Reshaping a nanobody against the transcriptional repressor of PBSX genes

The starting design is a 112-residue nanobody set against a largely helical patch on the transcriptional repressor of PBSX genes from Bacillales. No binder here has been made or assayed, so every structure and binding effect is a computed prediction. Numbering is sequential along each chain, not by an antibody scheme.

Target: MSFGKRLRSLRINKKLSQEELAKTLGLNRSTLARYELENTQPDYETLTKMADFFQVTTDYILGRVDDETTQLSISFSHGGEELTEDEKAHLEQELKKYRELKERFFHEKLRE

Starting nanobody: EVQLVESGGGLVQAGGSLRLSCVASGITIRNIPMAWYRQPPGNERDWVATIMVRTTVYADSVKGRFTVSRDNAKNTLYLQMNSLEPEDTATYYCWDISRKIWGQGTLVTVSS

In silico complex, binder last:
Amino acid sequence: MSFGKRLRSLRINKKLSQEELAKTLGLNRSTLARYELENTQPDYETLTKMADFFQVTTDYILGRVDDETTQLSISFSHGGEELTEDEKAHLEQELKKYRELKERFFHEKLRE
Amino acid sequence: EVQLVESGGGLVQAGGSLRLSCVASGITIRNIPMAWYRQPPGNERDWVATIMVRTTVYADSVKGRFTVSRDNAKNTLYLQMNSLEPEDTATYYCWDISRKIWGQGTLVTVSS
């Protein structure tokens, strides 16, 4: 899905007019309309504001990821068994590194 | 039974300062976008500022003079207004963007 279509879908799901969303983000309505029509692209600062407002990633708004990012988040919420074995191995290794750092603080604060 | 209650309005001389409060009950405002609007006498409501999780956006007419902040422990939204001008005279409202709930408003009158 393209950036303009995703922006429009996010806005409609919040039940906001173009004018309401533009005001909320500090934009002119005509500028927002051009973004949804894909006649103009937002700068990074504007894109970051959009992501913050809609509580989604910038990759999602840009169309770099599809509903797969939502499914990945849902998988973690629903137990996380939808990852491949290779992905699980990599994530477990990174989590192990993180837990090793946290163990220093455990030894200082926790008693068995 | 969500309620938003603004307070802190009053009469102030041009160049003066006021701090408005918006106390929320029935919802936690920590992670939701909130906004301040104002309605000058005889005019439509106009956007002032939006506070999101990580960013805050201001209307050009108030940039550098107004500051929005949030006290999560008191579940309260603030609007600090400095260098007030007669055109800032309005009833000020806080607004829950997602639920489309307005507060009752608090009147600010700036005398010349």

The nanobody's CDR2 loop gathers around target D52, with hydrogen bonds from V53, R54 and T55, while T50 bonds to the backbone of target T24. Binder P33, M52 and I97 lie against target F53, and framework W47 rests on target K23 and G26. CDR3 reaches target K14, K15 and E20. Each round mutates the working design, the best sequence so far.

Round 1. N31H + T50D + T55R changes binder N31, which has no steady contact, and the two threonines bonded to target T24 and D52. Against the working design, the set sharply lowers predicted affinity. No reliable pose emerges. Replacing two small hydrogen-bonding groups with charges may be the cost, but the mutations cannot be separated.

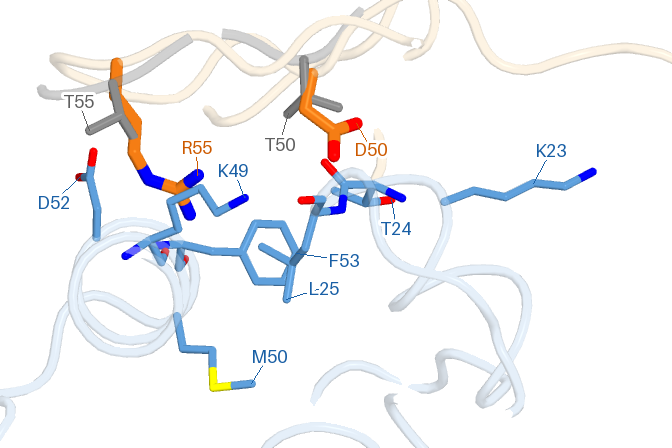
T55R and T50D overlaid on the earlier pose near target T24 and D52, with old side chains gray, new ones orange and target residues blue. Here and below, any dashes link polar atoms that lie close in one sampled model; the text follows the consensus of the predictions, so the two can differ.

Round 2. V53R + S98T + K100L alters residues bonded to the target's D52, K14 and K15 backbone, respectively; binder K100 also forms a salt bridge with target E20. When these enter the binder, predicted affinity falls steeply. The variant cannot be placed with confidence. Leucine cannot make lysine's polar side-chain contacts, which may contribute.

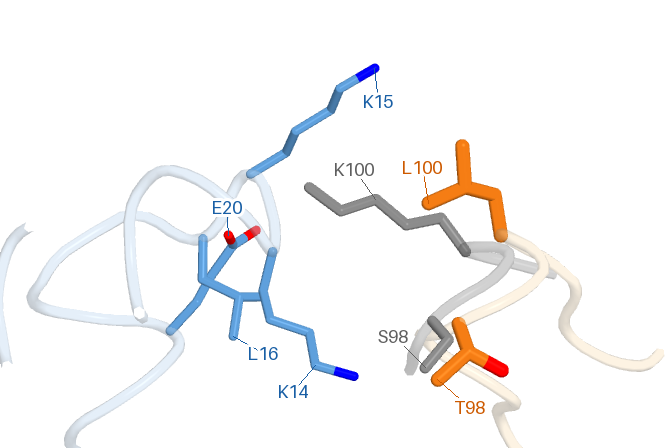
K100L and S98T overlaid on the earlier pose beside target K14, K15 and E20.

Round 3. N31S + V57D + I97V changes the free N31, a valine that grazes target T24 through G26 and K49, and the isoleucine against target L16 and F53. Predicted binding afterward is reduced. The pose is uncertain, so lost nonpolar contact is only a possible explanation.

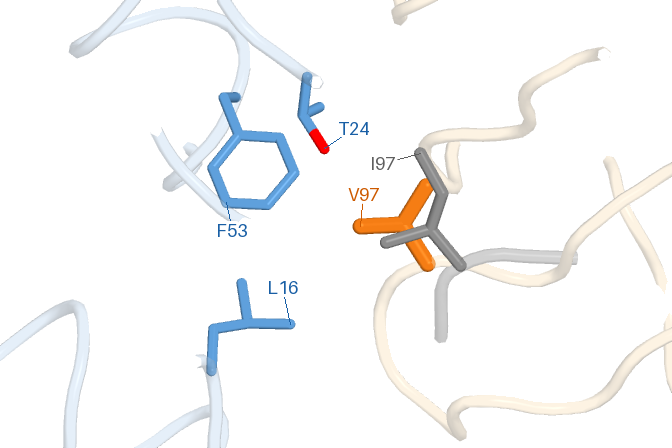
I97V with target L16, T24 and F53.

Round 4. K100Q alone replaces the lysine linked to target E20 and the K15 backbone. This sequence is predicted to bind more loosely. The pose shifts, and glutamine bonds to the backbone of target K14 and K15 but makes no salt bridge. Positive charge here probably helps.

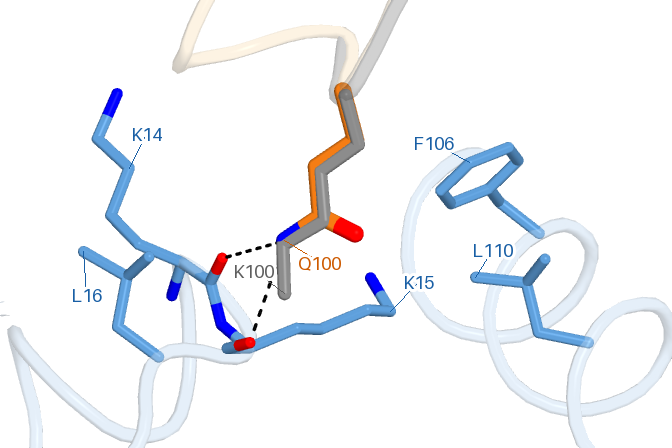
K100Q near target K14, K15 and L16, with the old binder overlaid on the new pose.

Round 5. N31H + V57M + I97M revisits the free N31, the lightly touching V57, and I97, which meets target L16 and F53. Carrying these, the binder is expected to bind far worse than the working design. No dependable pose explains why, though keeping positions 57 and 97 nonpolar is evidently no guarantee.

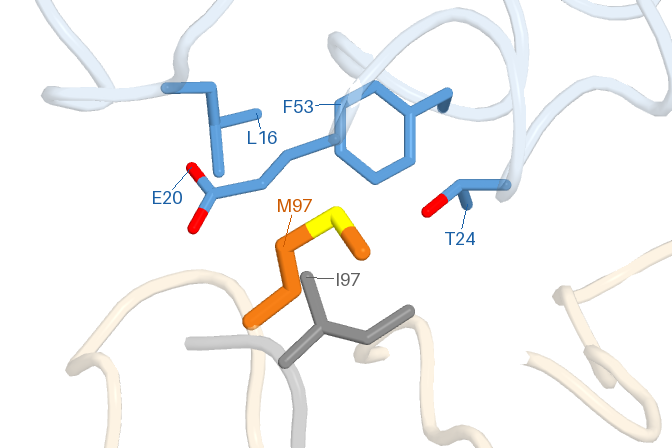
I97M with target L16, E20, T24 and F53.

Round 6. P33N replaces the CDR1 proline lying against target F53. Relative to the working design, it raises predicted affinity. Asparagine keeps that contact and adds a hydrogen bond to the F53 backbone, which proline cannot donate. The pose shifts, bringing binder M52 against target L25. The added bond plausibly explains the gain, and P33N is carried forward.

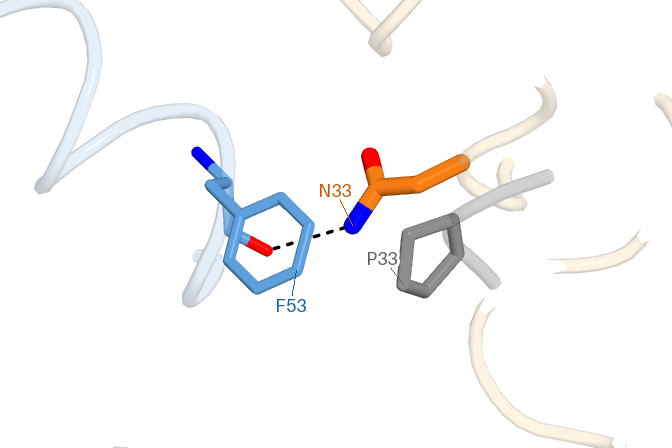
P33N beside target F53.

Round 7. R54K exchanges an arginine that rests on target D52 and bonds to it through its own backbone. With lysine in place, predicted affinity holds. Both contacts survive, suggesting that either long, positive side chain serves. The working design keeps arginine.

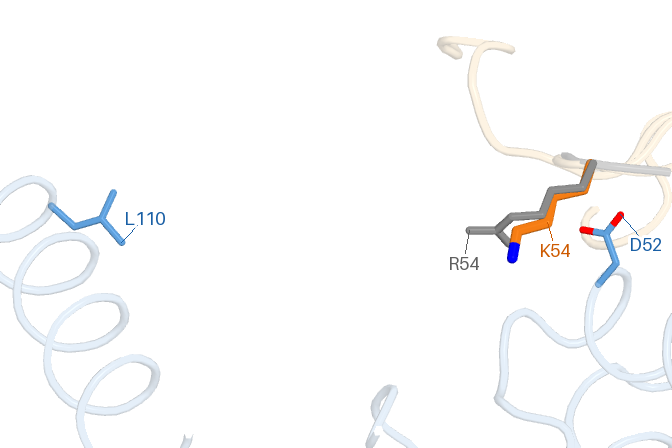
R54K with target D52 and L110.

Round 8. I32E + T55S + S98D changes I32 and S98, neither now in steady contact, and T55, which touches target K49 and bonds to target D52. Predicted binding afterward is improved. Binder D98 forms a salt bridge with target K14, S55 keeps both bonds to D52, and E32 has no steady partner. As the pose shifts, binder R54 gains a salt bridge with D52 and M52 leaves target L25. The new charge pairs may explain the gain, though no mutation is isolated. All three join the working design.

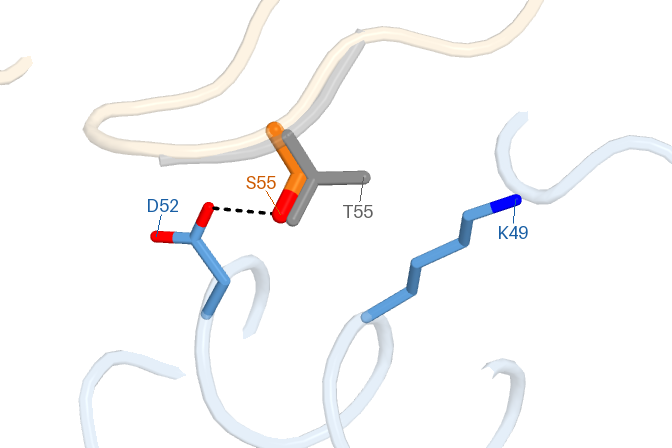
T55S near target K49 and D52, with the old binder overlaid on the new pose.

Round 9. N31T + N33Y + V57R replaces N31, whose backbone now bonds to target Q55, N33 at target F53, and V57, now against target K49. This sequence is predicted to bind much more loosely. Its placement is unreliable. Tyrosine may crowd the F53 site, and arginine may repel K49.

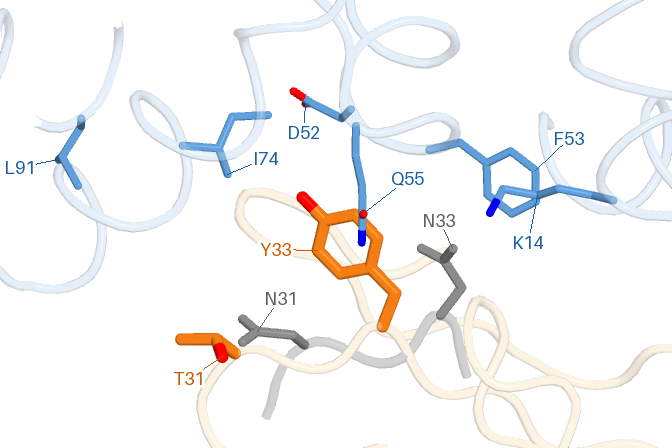
N33Y and N31T near target D52, F53 and Q55.

Round 10. N31Y + S55D + I97S alters the binder's contacts with target Q55, D52 and F53, respectively. Carrying these, the binder is expected to bind far worse. In a shifted pose, Y31 retains the backbone bond and S97 still touches F53, but binder D55 sits close to the negative target D52. Repulsion is a likely contributor, as is serine's smaller nonpolar surface.

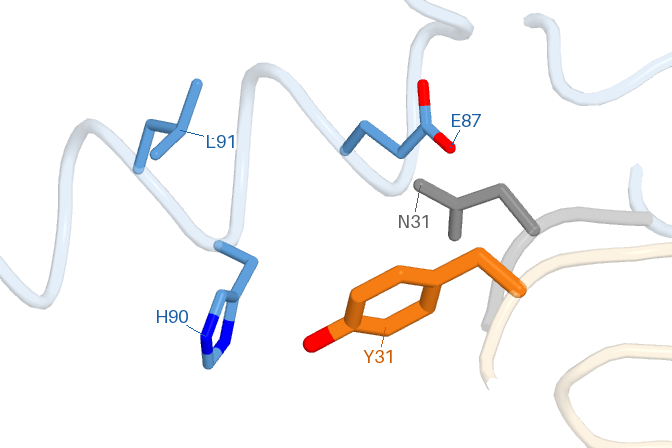
N31Y with target E87, H90 and L91.

Round 11. N33D + M52R + S55R changes N33 at target F53, M52 against target D52 and F53, and S55, bonded to D52. Together they greatly lower predicted affinity. No trustworthy pose results. Although arginine complements aspartate in charge, two more may be too bulky for this spot.

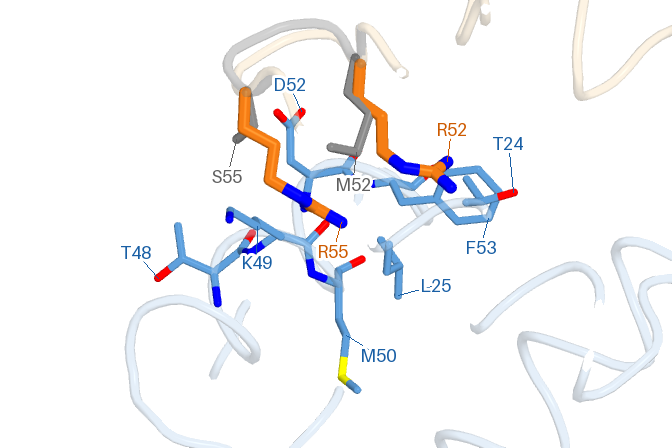
M52R and S55R overlaid on the earlier pose near target K49, D52 and F53.

Round 12. R30N + R54N + D98E changes the free R30 and the residues paired with target D52 and K14. With these in the binder, predicted affinity falls. Binder E98 keeps the K14 salt bridge, but N54 cannot form one with D52. The shifted pose also breaks binder N31's bond to target Q55. These losses apparently outweigh new contacts from binder V53 to Q55 and from K100 to target E20.

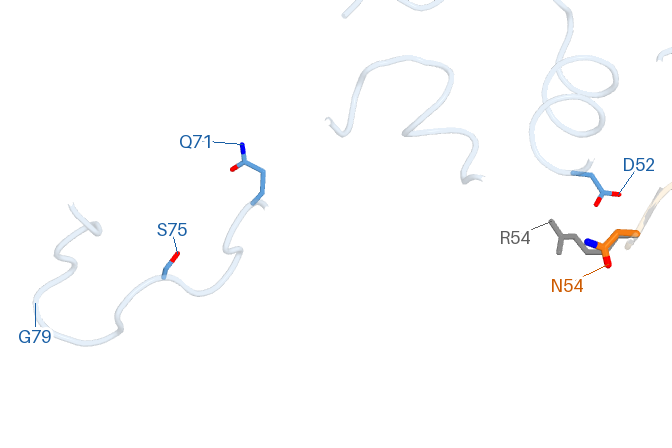
R54N with target D52, Q71, S75 and G79.

Round 13. R30F + N31K + N33S replaces the free R30 and the asparagines bonded to target Q55 and F53. Predicted binding afterward is reduced. The pose moves, F30 finds no steady partner, and K31 only brushes Q55. Binder S33 touches F53 without bonding to its backbone, perhaps because serine is too short. The two lost hydrogen bonds are a plausible cause.

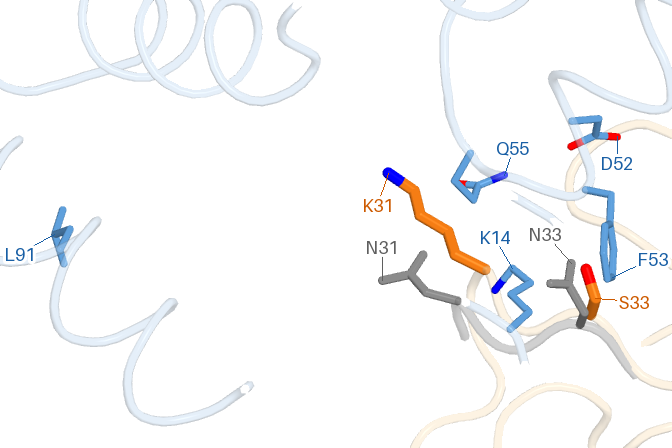
N33S and N31K near target D52, F53 and Q55.

Round 14. S55A + V57S + K100R changes residues that meet target D52, K49 and K15, respectively. This sequence is predicted to bind more loosely. In the altered pose, binder S57 bonds to K49 and R100 pairs with target E20. However, A55 lacks the hydroxyl that bonded to D52, and binder M52 loses contact with that aspartate. A looser hold on D52 may outweigh the gains.

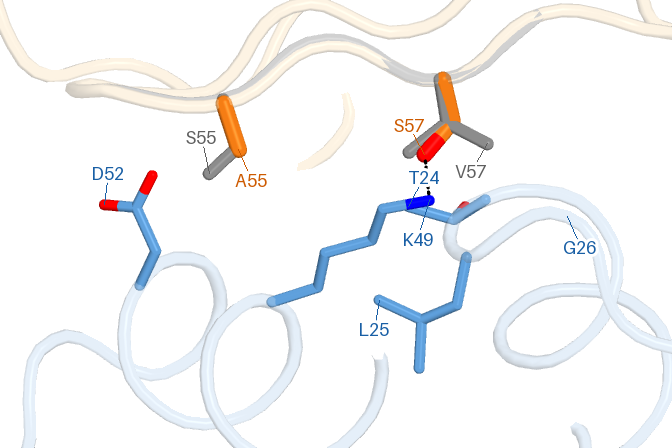
V57S and S55A near target K49 and D52, with the old binder overlaid on the new pose.

Round 15. R30Y + T50N + D98N changes the free R30, the threonine bonded to target T24, and the aspartate paired with target K14. Carrying these, the binder is expected to bind far worse. The pose is unresolved. Neutralizing position 98 rules out its salt bridge, and asparagine may fit poorly against T24.

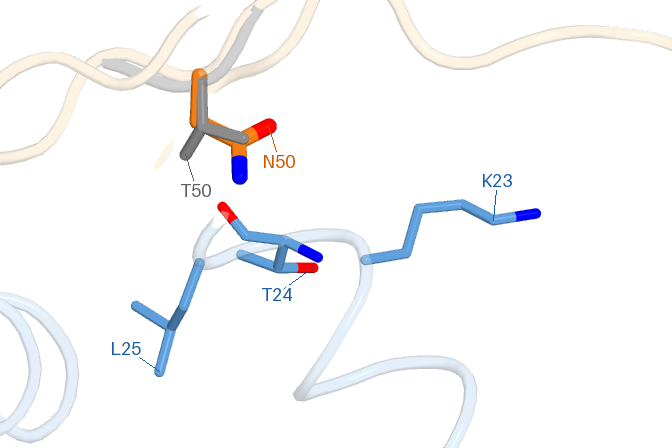
T50N overlaid on the earlier pose beside target K23, T24 and L25.

Round 16. R30S alone replaces an arginine with no steady target contact. It leaves predicted affinity near the working design's level. Serine makes no steady contact either, suggesting that this side chain contributes little. R30 stays.

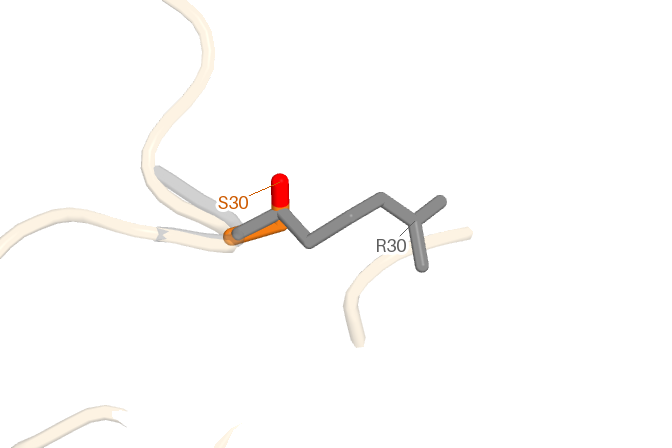
R30S, with the old binder overlaid on the new pose and no target residue close enough to draw.

The best design is the one from round 8, carrying I32E + P33N + T55S + S98D. It is predicted to bind far better than the start, with moderate confidence in the modelled interface.

Final nanobody: EVQLVESGGGLVQAGGSLRLSCVASGITIRNENMAWYRQPPGNERDWVATIMVRSTVYADSVKGRFTVSRDNAKNTLYLQMNSLEPEDTATYYCWDIDRKIWGQGTLVTVSS

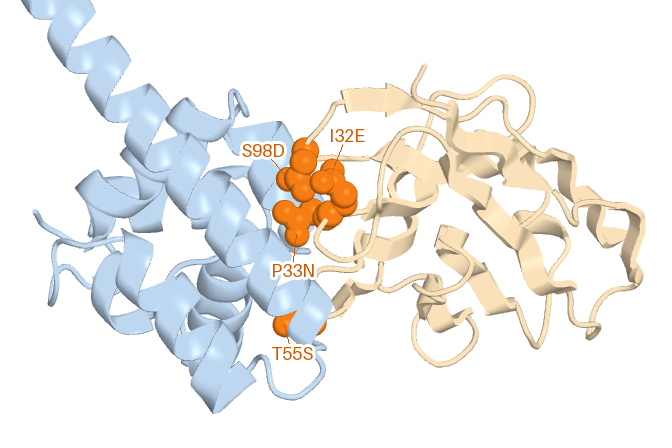
The final complex, with the target pale blue, the binder pale orange and side chains that differ from the start as orange spheres.

The predictions favor a binder that surrounds target D52 and F53. At F53, they favor asparagine at binder position 33, which reaches the backbone and is the only gain traced to a single mutation, with nonpolar M52 and I97 alongside. At D52, they favor a small hydroxyl at binder position 55 and a long positive side chain at 54. Around this center, the favored design pairs binder D98 with target K14, sets K100 at target K15, holds target T24 with T50 and W47, rests V57 on target K49, and bonds the N31 backbone to target Q55. Binder position 30 appears tolerant.

The predictions argue against glutamine at binder position 100. Less certainly, since these changes came in groups, they disfavor acidic or bulky residues at 55, added charge at 50 or 52, a smaller side chain at 97, and giving up the asparagine at 33. New contacts at the edge do not appear to repay bonds lost at the center.